Student: How can a binder grip a helical surface crowded with charged side chains and histidines, where water competes for each polar contact and hydrophobic footholds are few? The target is a DUF1476 domain-containing protein from Magnetospirillum, and the binder is a nanobody.

Target sequence: MLFDRKRKSGDGDGEAALEPHLKSQRNRMAGMWAAELLGLIGQAAHDYAHDVVHSHESSHDDDEPVIRRLAHDLKGKVSAHEVREKLAHLLHEARRQLKHQAKDPE

Starting nanobody: EVQLVESGGGLVQPGGSLRLSCAASGFALRFFTMSWVRQAPGKGLEWIGRIDYEDETNYNPSLKSLVTISRDNSKNTLYLQMNSLRAEDTATYYCARAFGRSYYMDYWGQGTTVTVSS

Computed backbone of the complex, before any changes:
Amino acid sequence: MLFDRKRKSGDGDGEAALEPHLKSQRNRMAGMWAAELLGLIGQAAHDYAHDVVHSHESSHDDDEPVIRRLAHDLKGKVSAHEVREKLAHLLHEARRQLKHQAKDPE
Amino acid sequence: EVQLVESGGGLVQPGGSLRLSCAASGFALRFFTMSWVRQAPGKGLEWIGRIDYEDETNYNPSLKSLVTISRDNSKNTLYLQMNSLRAEDTATYYCARAFGRSYYMDYWGQGTTVTVSS
């Protein structure tokens, strides 16, 4: 393990390496949240959330497509503004979950 | 739990029209991309087209002028309208649920058979 001043740049690289997993986890959680509001349960909810993740995985620095989809699907229940706020909250939550999983590598 | 059941197939004369239905259960059809595929006797699968959650359609260019995909979300049902049918349109027609940006088809119906013959 390197412990020189370039480790701070390596720490940044480590966080950047987590960003694709971070957004995928956030989108999974957002998909499940949306599924709940839509009255989907069990496999139907998981299928919906799974599609949300995999339909938007290539847009790593642009959240507008996933916001637009969720706002469209949740029309009449929440606004696009509320979706953005939820995604921001879920990003924080996803980061906590991924750090917990990395702490237990087996 | 996920099921897709096609219906509306049968015998039709050349030049005729037919509308196929695909009833979905175990998921809300309106939130998924749905596809139609057909298989003529002794041939491989031929993709017809898809409809996404915004009702945007994409069609096989060779079939685009002959088919229309639509859905009725209140009935959880997908439709395929076919016009100007010819003998080469004789096939088993399947609906399928598409998944992800690659549109991989994870669940398929049993199919409904269309025969175009005098």
């Amino acid at each position: 393990m390197l412990f020189d001043r370039k480790r701070k740049s390596g720490d940044g690289d480590g966080e950047a390496a987590l960003e694709p997993h971070l957004k995928s986890q956030r989108n999974r959680m957002a998909g499940m949240w949306a599924a709940e509001l839509l009255g989907l349960i069990g496999q139907a909810a998981h299928d919906y959330a799974h599609d949300v993740v995999h339909s938007h995985e290539s847009s790593h620095d642009d959240d507008e497509p996933v916001i637009r989809r969720l706002a469209h699907d949740l029309k009449g229940k929440v606004s696009a503004h509320e979706v953005r706020e939820k995604l921001a909250h879920l990003l924080h939550e996803a980061r906590r979950q991924l750090k917990h999983q990395a702490k237990d590598p087996e | 739990e996920v099921q897709l059941v096609e219906s509306g197939g049968g015998l039709v004369q050349p030049g005729g029209s037919l509308r196929l239905s695909c009833a979905a259960s175990g998921f809300a059809l309106r939130f998924f991309t749905m596809s139609w595929v057909r298989q003529a006797p002794g041939k491989g699968l031929e993709w017809i087209g898809r409809i996404d959650y915004e009702d945007e359609t994409n069609y096989n260019p060779s079939l685009k002028s002959l088919v229309t995909i639509s859905r009725d979300n209140s009935k959880n049902t997908l439709y395929l309208q076919m016009n100007s049918l010819r003998a080469e349109d004789t096939a088993t027609y399947y609906c399928a649920r598409a998944f992800g940006r690659s549109y991989y088809m994870d669940y398929w119906g049993q199919g409904t058979t269309v025969t175009v013959s005098s």

Tutor: It has to repay the cost of displacing that water by matching shape and charge. All structures and outcomes here come from computer prediction, with nothing measured in a lab. Numbering is sequential along each chain rather than by an antibody scheme, and replacements are always in the binder. The starting design, our first running best, has no reliable placement on the target.

Student: The first trial makes F99L and R101D in CDR3. What happens?

Tutor: The pair ranks worse than the start. It removes a ring and reverses a charge, but neither design docks convincingly, so contacts cannot explain the result.

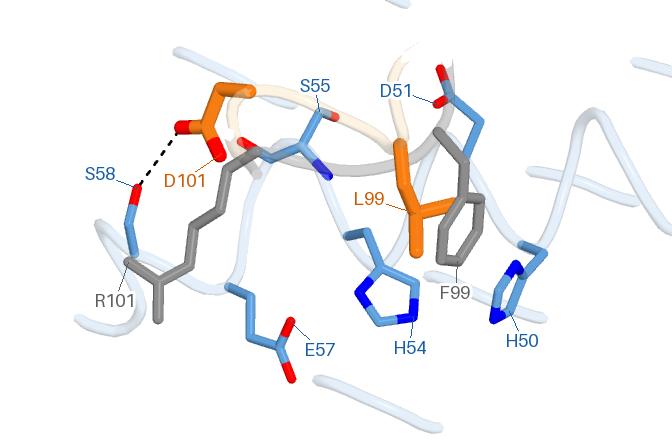
R101D and F99L near target H50, D51, H54 and S58, with old side chains gray, new ones orange and target residues blue. These views use one predicted model apiece and draw its polar contacts as dashes; the text counts only contacts that most of the models share.

Student: What about F27L and F31W in CDR1, with G100L in CDR3?

Tutor: Predicted binding is reduced. Two hydrophobic side chains are resized and a flexible glycine is lost, with still no dependable pose to interpret.

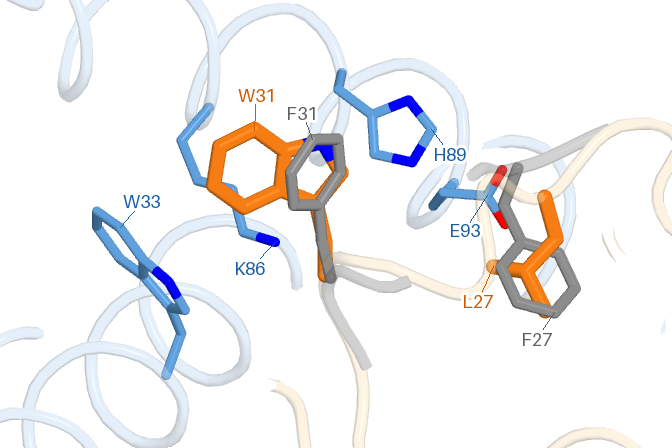
F31W and F27L near target W33, K86, H89 and E93, with the old binder laid onto the new pose.

Student: And F31K, Y53K and R101Q, one in each CDR?

Tutor: This also ranks worse. Trading two rings for lysines and an arginine for a neutral amide leaves the placement unresolved.

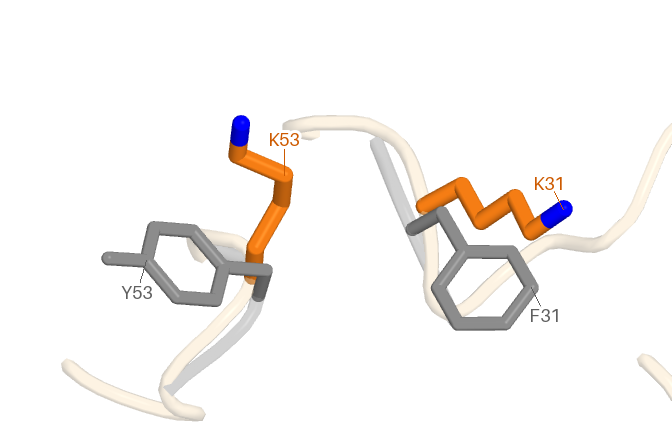
F31K and Y53K, with the old binder laid onto the new pose and no target residue close enough to draw.

Student: How do R30W, Y53L and F99H fare?

Tutor: They are predicted to impair binding, so the start remains the running best. All three loops gain or lose aromatic bulk, but there are no trustworthy contacts to compare.

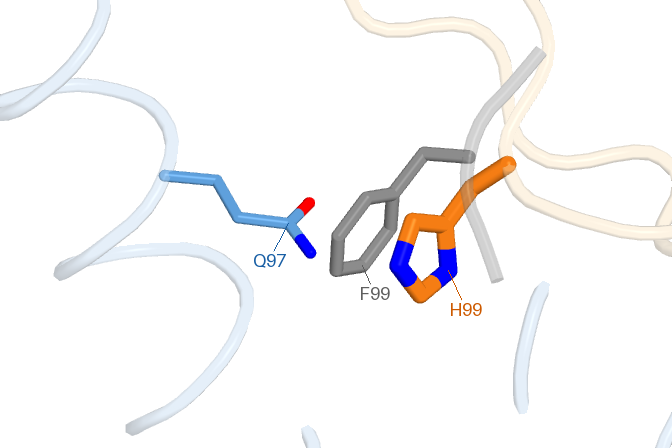
F99H near target Q97, with the old binder laid onto the new pose.

Student: What comes of F31Y, R101D and Y104R?

Tutor: Predicted binding is improved, and this becomes the running best. A credible pose now appears. In CDR1, Y31 rests against target L38, L40, Y48 and D73, while its backbone hydrogen-bonds to target R69. In CDR3, D101 makes a backbone-to-backbone hydrogen bond with target H54, touches target S55, and hydrogen-bonds to target S58, including its backbone. Binder R104 has no steady partner.

A ring suits that largely hydrophobic patch, and aspartate readily accepts hydrogen bonds from serine and backbone amides. Still, no replacement can take sole credit, and R101D was also in the first, losing trial.

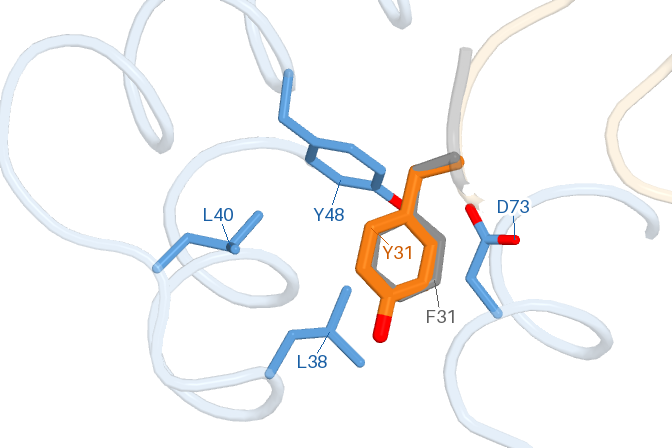
F31Y among target L38, L40, Y48 and D73.

Student: From there, what do Y53L and R97G do?

Tutor: The variant ranks far worse and has no reliable pose. In the running best, CDR2's Y53 lies against target R69 and H72, and CDR3's R97 forms a salt bridge with target D47. Leucine lacks the flat ring and glycine cannot make the bridge, so either loss could matter.

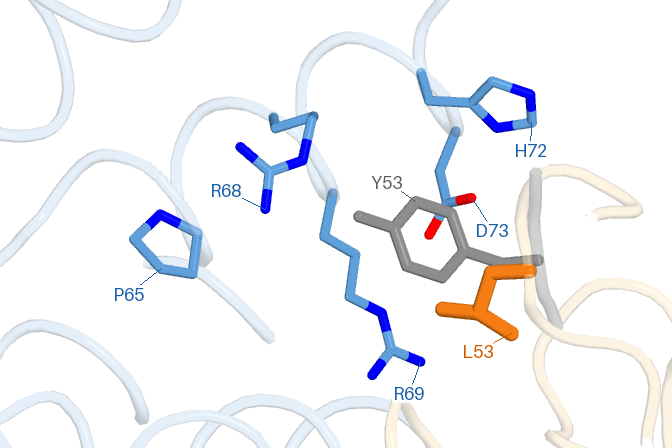
Y53L near target R68, R69 and H72, with the variant laid onto the earlier pose.

Student: Suppose we take Y31G with E54Y?

Tutor: That is expected to be a much weaker binder, with no settled placement. Glycine strips the ring from the target's hydrophobic patch. Binder E54 lies against target R68 and H72, so tyrosine there also removes a negative charge beside an arginine.

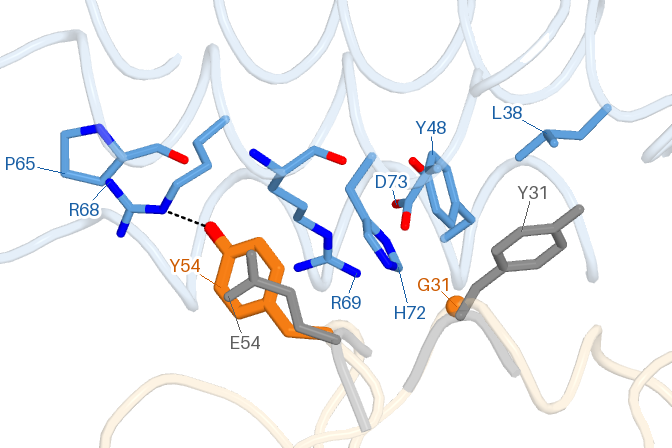
Y31G and E54Y with target L38, Y48, R68 and H72.

Student: What about E56D, F99L and D101G?

Tutor: Predicted binding is reduced, and the pose becomes uncertain. Beforehand, binder E56 has no steady contact, while F99 leans on target H50, D51 and H54. Losing the D101 carboxylate near target S58 is a plausible cause, though it is not isolated.

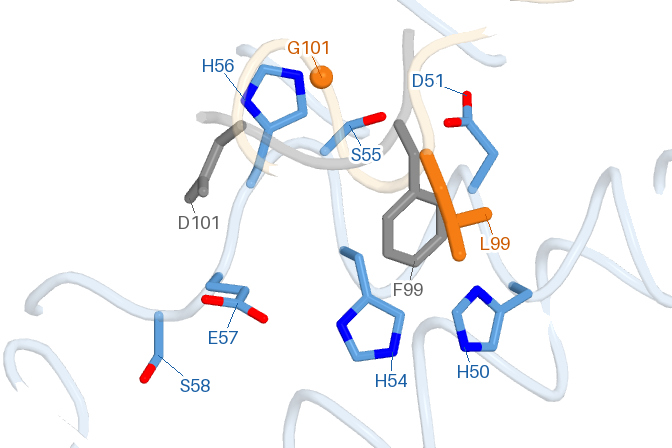
D101G and F99L beside target H50, D51, H54 and S58.

Student: And the polar set E54D, F99N and D101S?

Tutor: It ranks worse, with no clear docking. Aspartate shortens the reach toward target R68, asparagine offers the target histidines less surface, and serine drops the charge near target S58. Any of these might contribute.

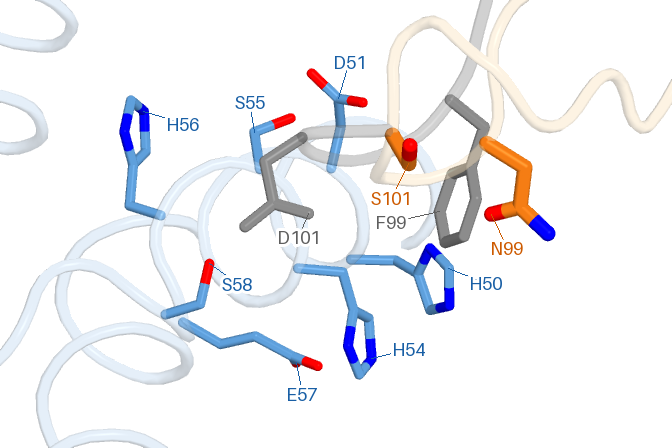
D101S and F99N beside target H50, H54, S55 and S58.

Student: How does Y31N with F99K and D101L compare?

Tutor: It is predicted to impair binding greatly, and no dependable pose remains. Two packing rings become polar side chains, while a hydrogen-bonding aspartate becomes hydrophobic, probably mismatching their surroundings.

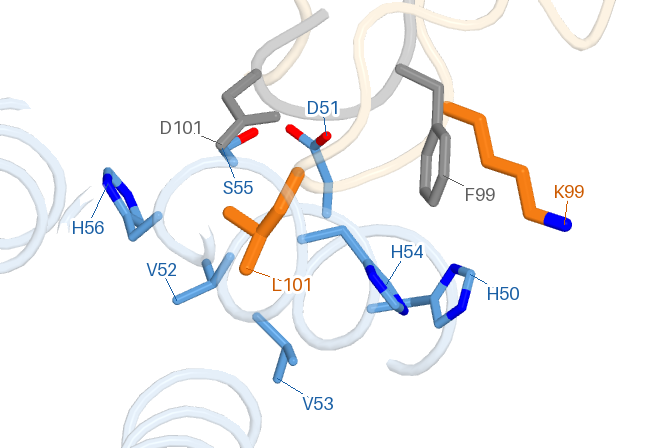
D101L and F99K near target H50, D51, H54 and S55, with the variant laid onto the earlier pose.

Student: What do Y31F and E56D change?

Tutor: Predicted binding is essentially unchanged, and the running best stays. Binder F31 keeps the packing against target L38, L40, Y48 and D73 and the backbone bond to target R69. Binder position 56 has no steady partner either way. This suggests that, in this design, the ring matters more than its hydroxyl.

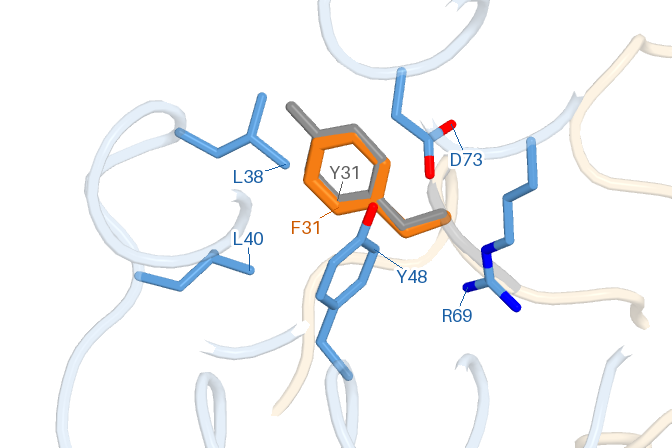
Y31F among target L38, L40, Y48, R69 and D73.

Student: What follows from Y53N, F99W and G100E?

Tutor: The design ranks far worse and loses its defined pose. Binder G100 hydrogen-bonds through its backbone to target D51, so glutamate could bring both crowding and charge repulsion. Removing the ring beside target R69 and H72, or enlarging the one beside target H54, may add to the cost.

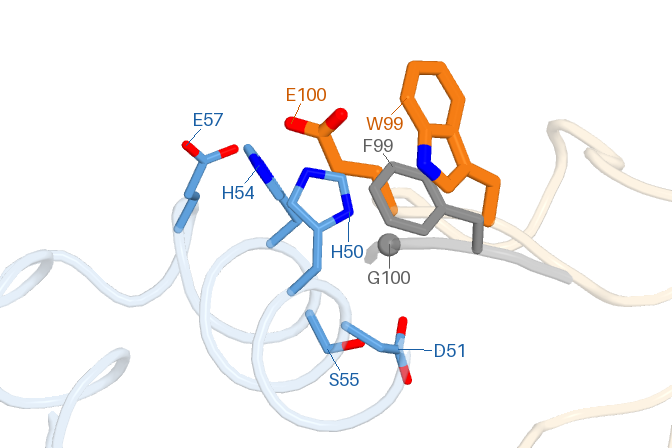
F99W and G100E near target H50, D51 and H54, with the variant laid onto the earlier pose.

Student: And F99L with S102T?

Tutor: This pair is predicted to improve binding and is carried forward. Binder L99 keeps only target H54 of phenylalanine's partners, while T102 touches target E57, where serine had no steady contact. Meanwhile, binder D101 loses its packing against target S55 and its bonds to the backbones of target H54 and S58.

Threonine's extra methyl may help, but with those losses the contacts do not fully explain the gain. F99L was also in losing combinations, so it cannot be called favorable alone.

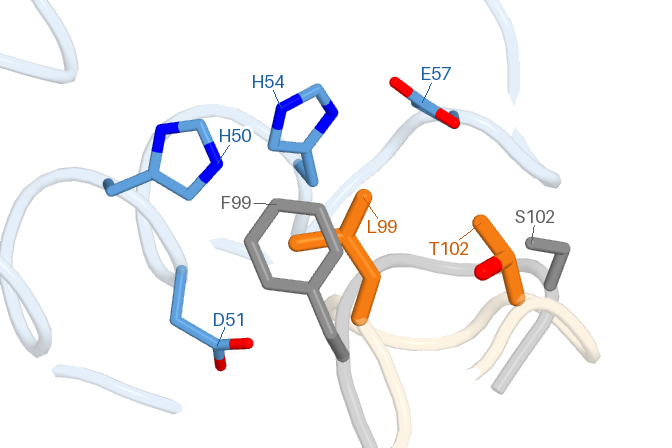
F99L and S102T with target H50, D51, H54 and E57.

Student: What happens with E54Y, R97N and G100N?

Tutor: Predicted binding is sharply reduced, leaving no reliable pose. Binder N97 cannot supply the positive charge for target D47, N100 may constrain the backbone that meets target D51, and Y54 adds bulk beside target H72. Their effects cannot be separated.

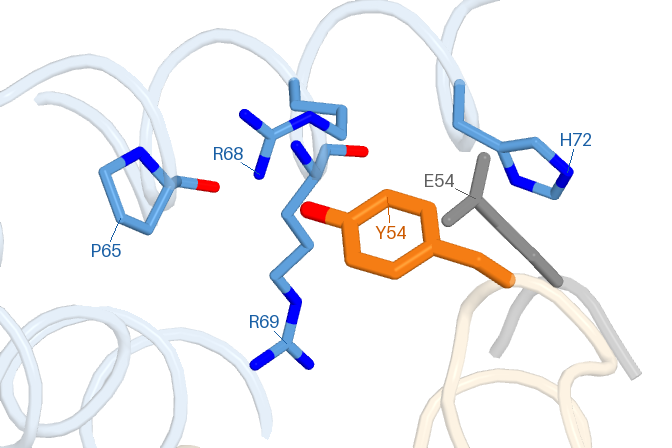
E54Y near target P65, R68, R69 and H72, with the variant laid onto the earlier pose.

Student: How about T33G in CDR1, with A98N and D106S in CDR3?

Tutor: They rank better and join the running best. Binder positions 33 and 106 have no steady target contact before or after, and 98 only grazes target D51 in both. However, binder D101 regains its backbone bond with target H54 and its packing against target S55, so the benefit may come indirectly, through loop shape.

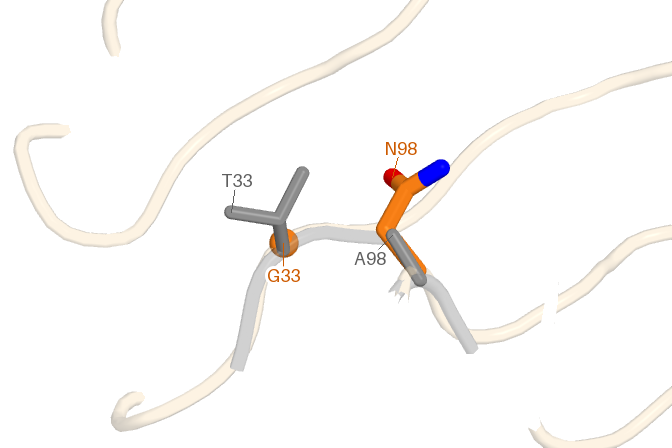
A98N and T33G, with no target residue close enough to draw.

Student: What do Y31R and T102S do?

Tutor: The result is expected to be a far weaker binder, and its placement is uncertain. Arginine puts a charge where the ring meets target L38, Y48 and D73, and serine trims the side chain touching target E57. Since earlier designs dock with S102, I suspect mainly the lost ring.

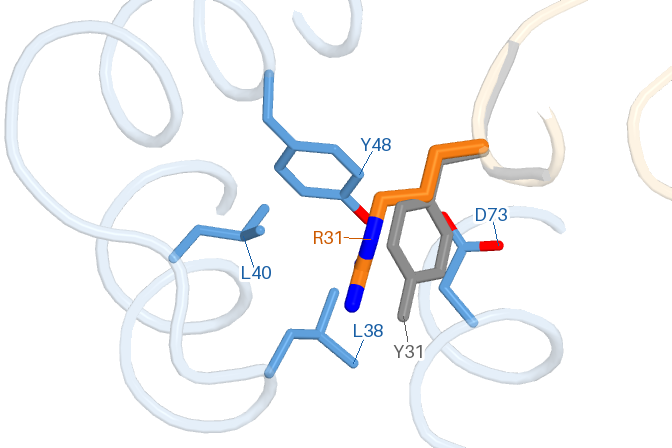
Y31R near target L38, L40, Y48 and D73, with the variant laid onto the earlier pose.

Student: And A28L with L29I in CDR1?

Tutor: Predicted binding is improved, and both are kept. Binder L28 brushes target L40, where alanine had no steady contact, while position 29 has none before or after. Leucine may extend the hydrophobic contact, but so light a touch is an incomplete explanation.

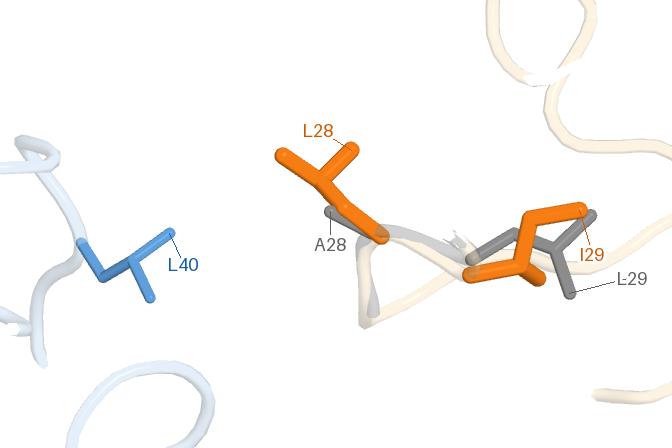
A28L and L29I with target L40.

Student: What about G26K and L99E?

Tutor: They rank far worse, with no convincing pose. Binder G26 only skims target A44, and L99 rests against target H54. Glutamate at 99 may be repelled by nearby target D51, and lysine may disturb a CDR1 turn that glycine allows.

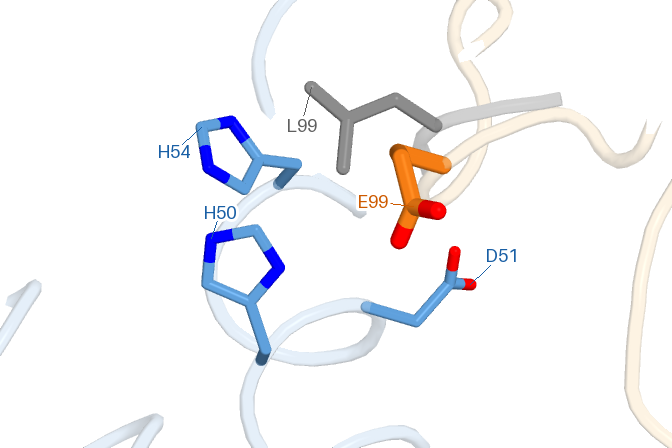
L99E near target H50, D51 and H54, with the variant laid onto the earlier pose.

Student: Which design is best overall?

Tutor: The one carrying A28L, L29I, F31Y, T33G, A98N, F99L, R101D, S102T, Y104R and D106S. It ranks far better than the start, and its interface is predicted with confidence.

Final sequence: EVQLVESGGGLVQPGGSLRLSCAASGFLIRYFGMSWVRQAPGKGLEWIGRIDYEDETNYNPSLKSLVTISRDNSKNTLYLQMNSLRAEDTATYYCARNLGDTYRMSYWGQGTTVTVSS

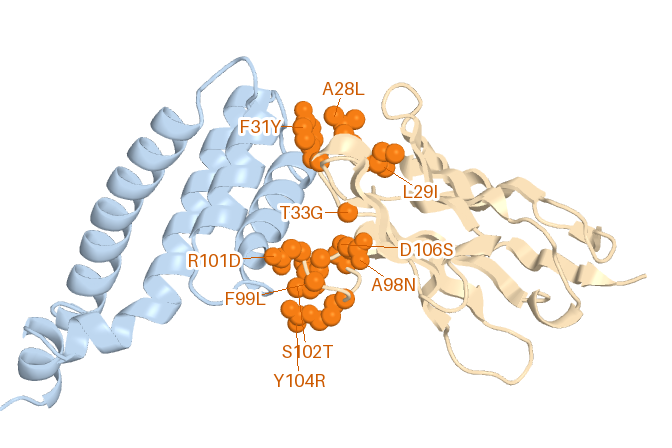
The whole final complex, with the target pale blue, the binder pale orange and side chains that differ from the start as orange spheres.

Student: So what does this target want from a binder?

Tutor: The predictions favor aromatic packing surrounded by matched charges. Binder position 31 suits tyrosine or phenylalanine against target L38 and Y48. Binder F32 covers target D47, Y48 and D51, and binder Y53 lies against target R69 and H72, hydrogen-bonding to the R69 backbone. In the final model, binder E54, R97 and R104 form salt bridges with target R68, D47 and E57, respectively.

In CDR3, they favor leucine or phenylalanine at 99 against target H54, glycine at 100 beside target D51, aspartate at 101 for hydrogen bonds to target E57 and S58, and threonine at 102 against target E57.

They disfavor combinations that remove the rings at 31 or 53, give up R97 or D101, put tyrosine at 54, or bring glutamate to 99 or 100. Because replacements always come in groups here, each preference remains an inference.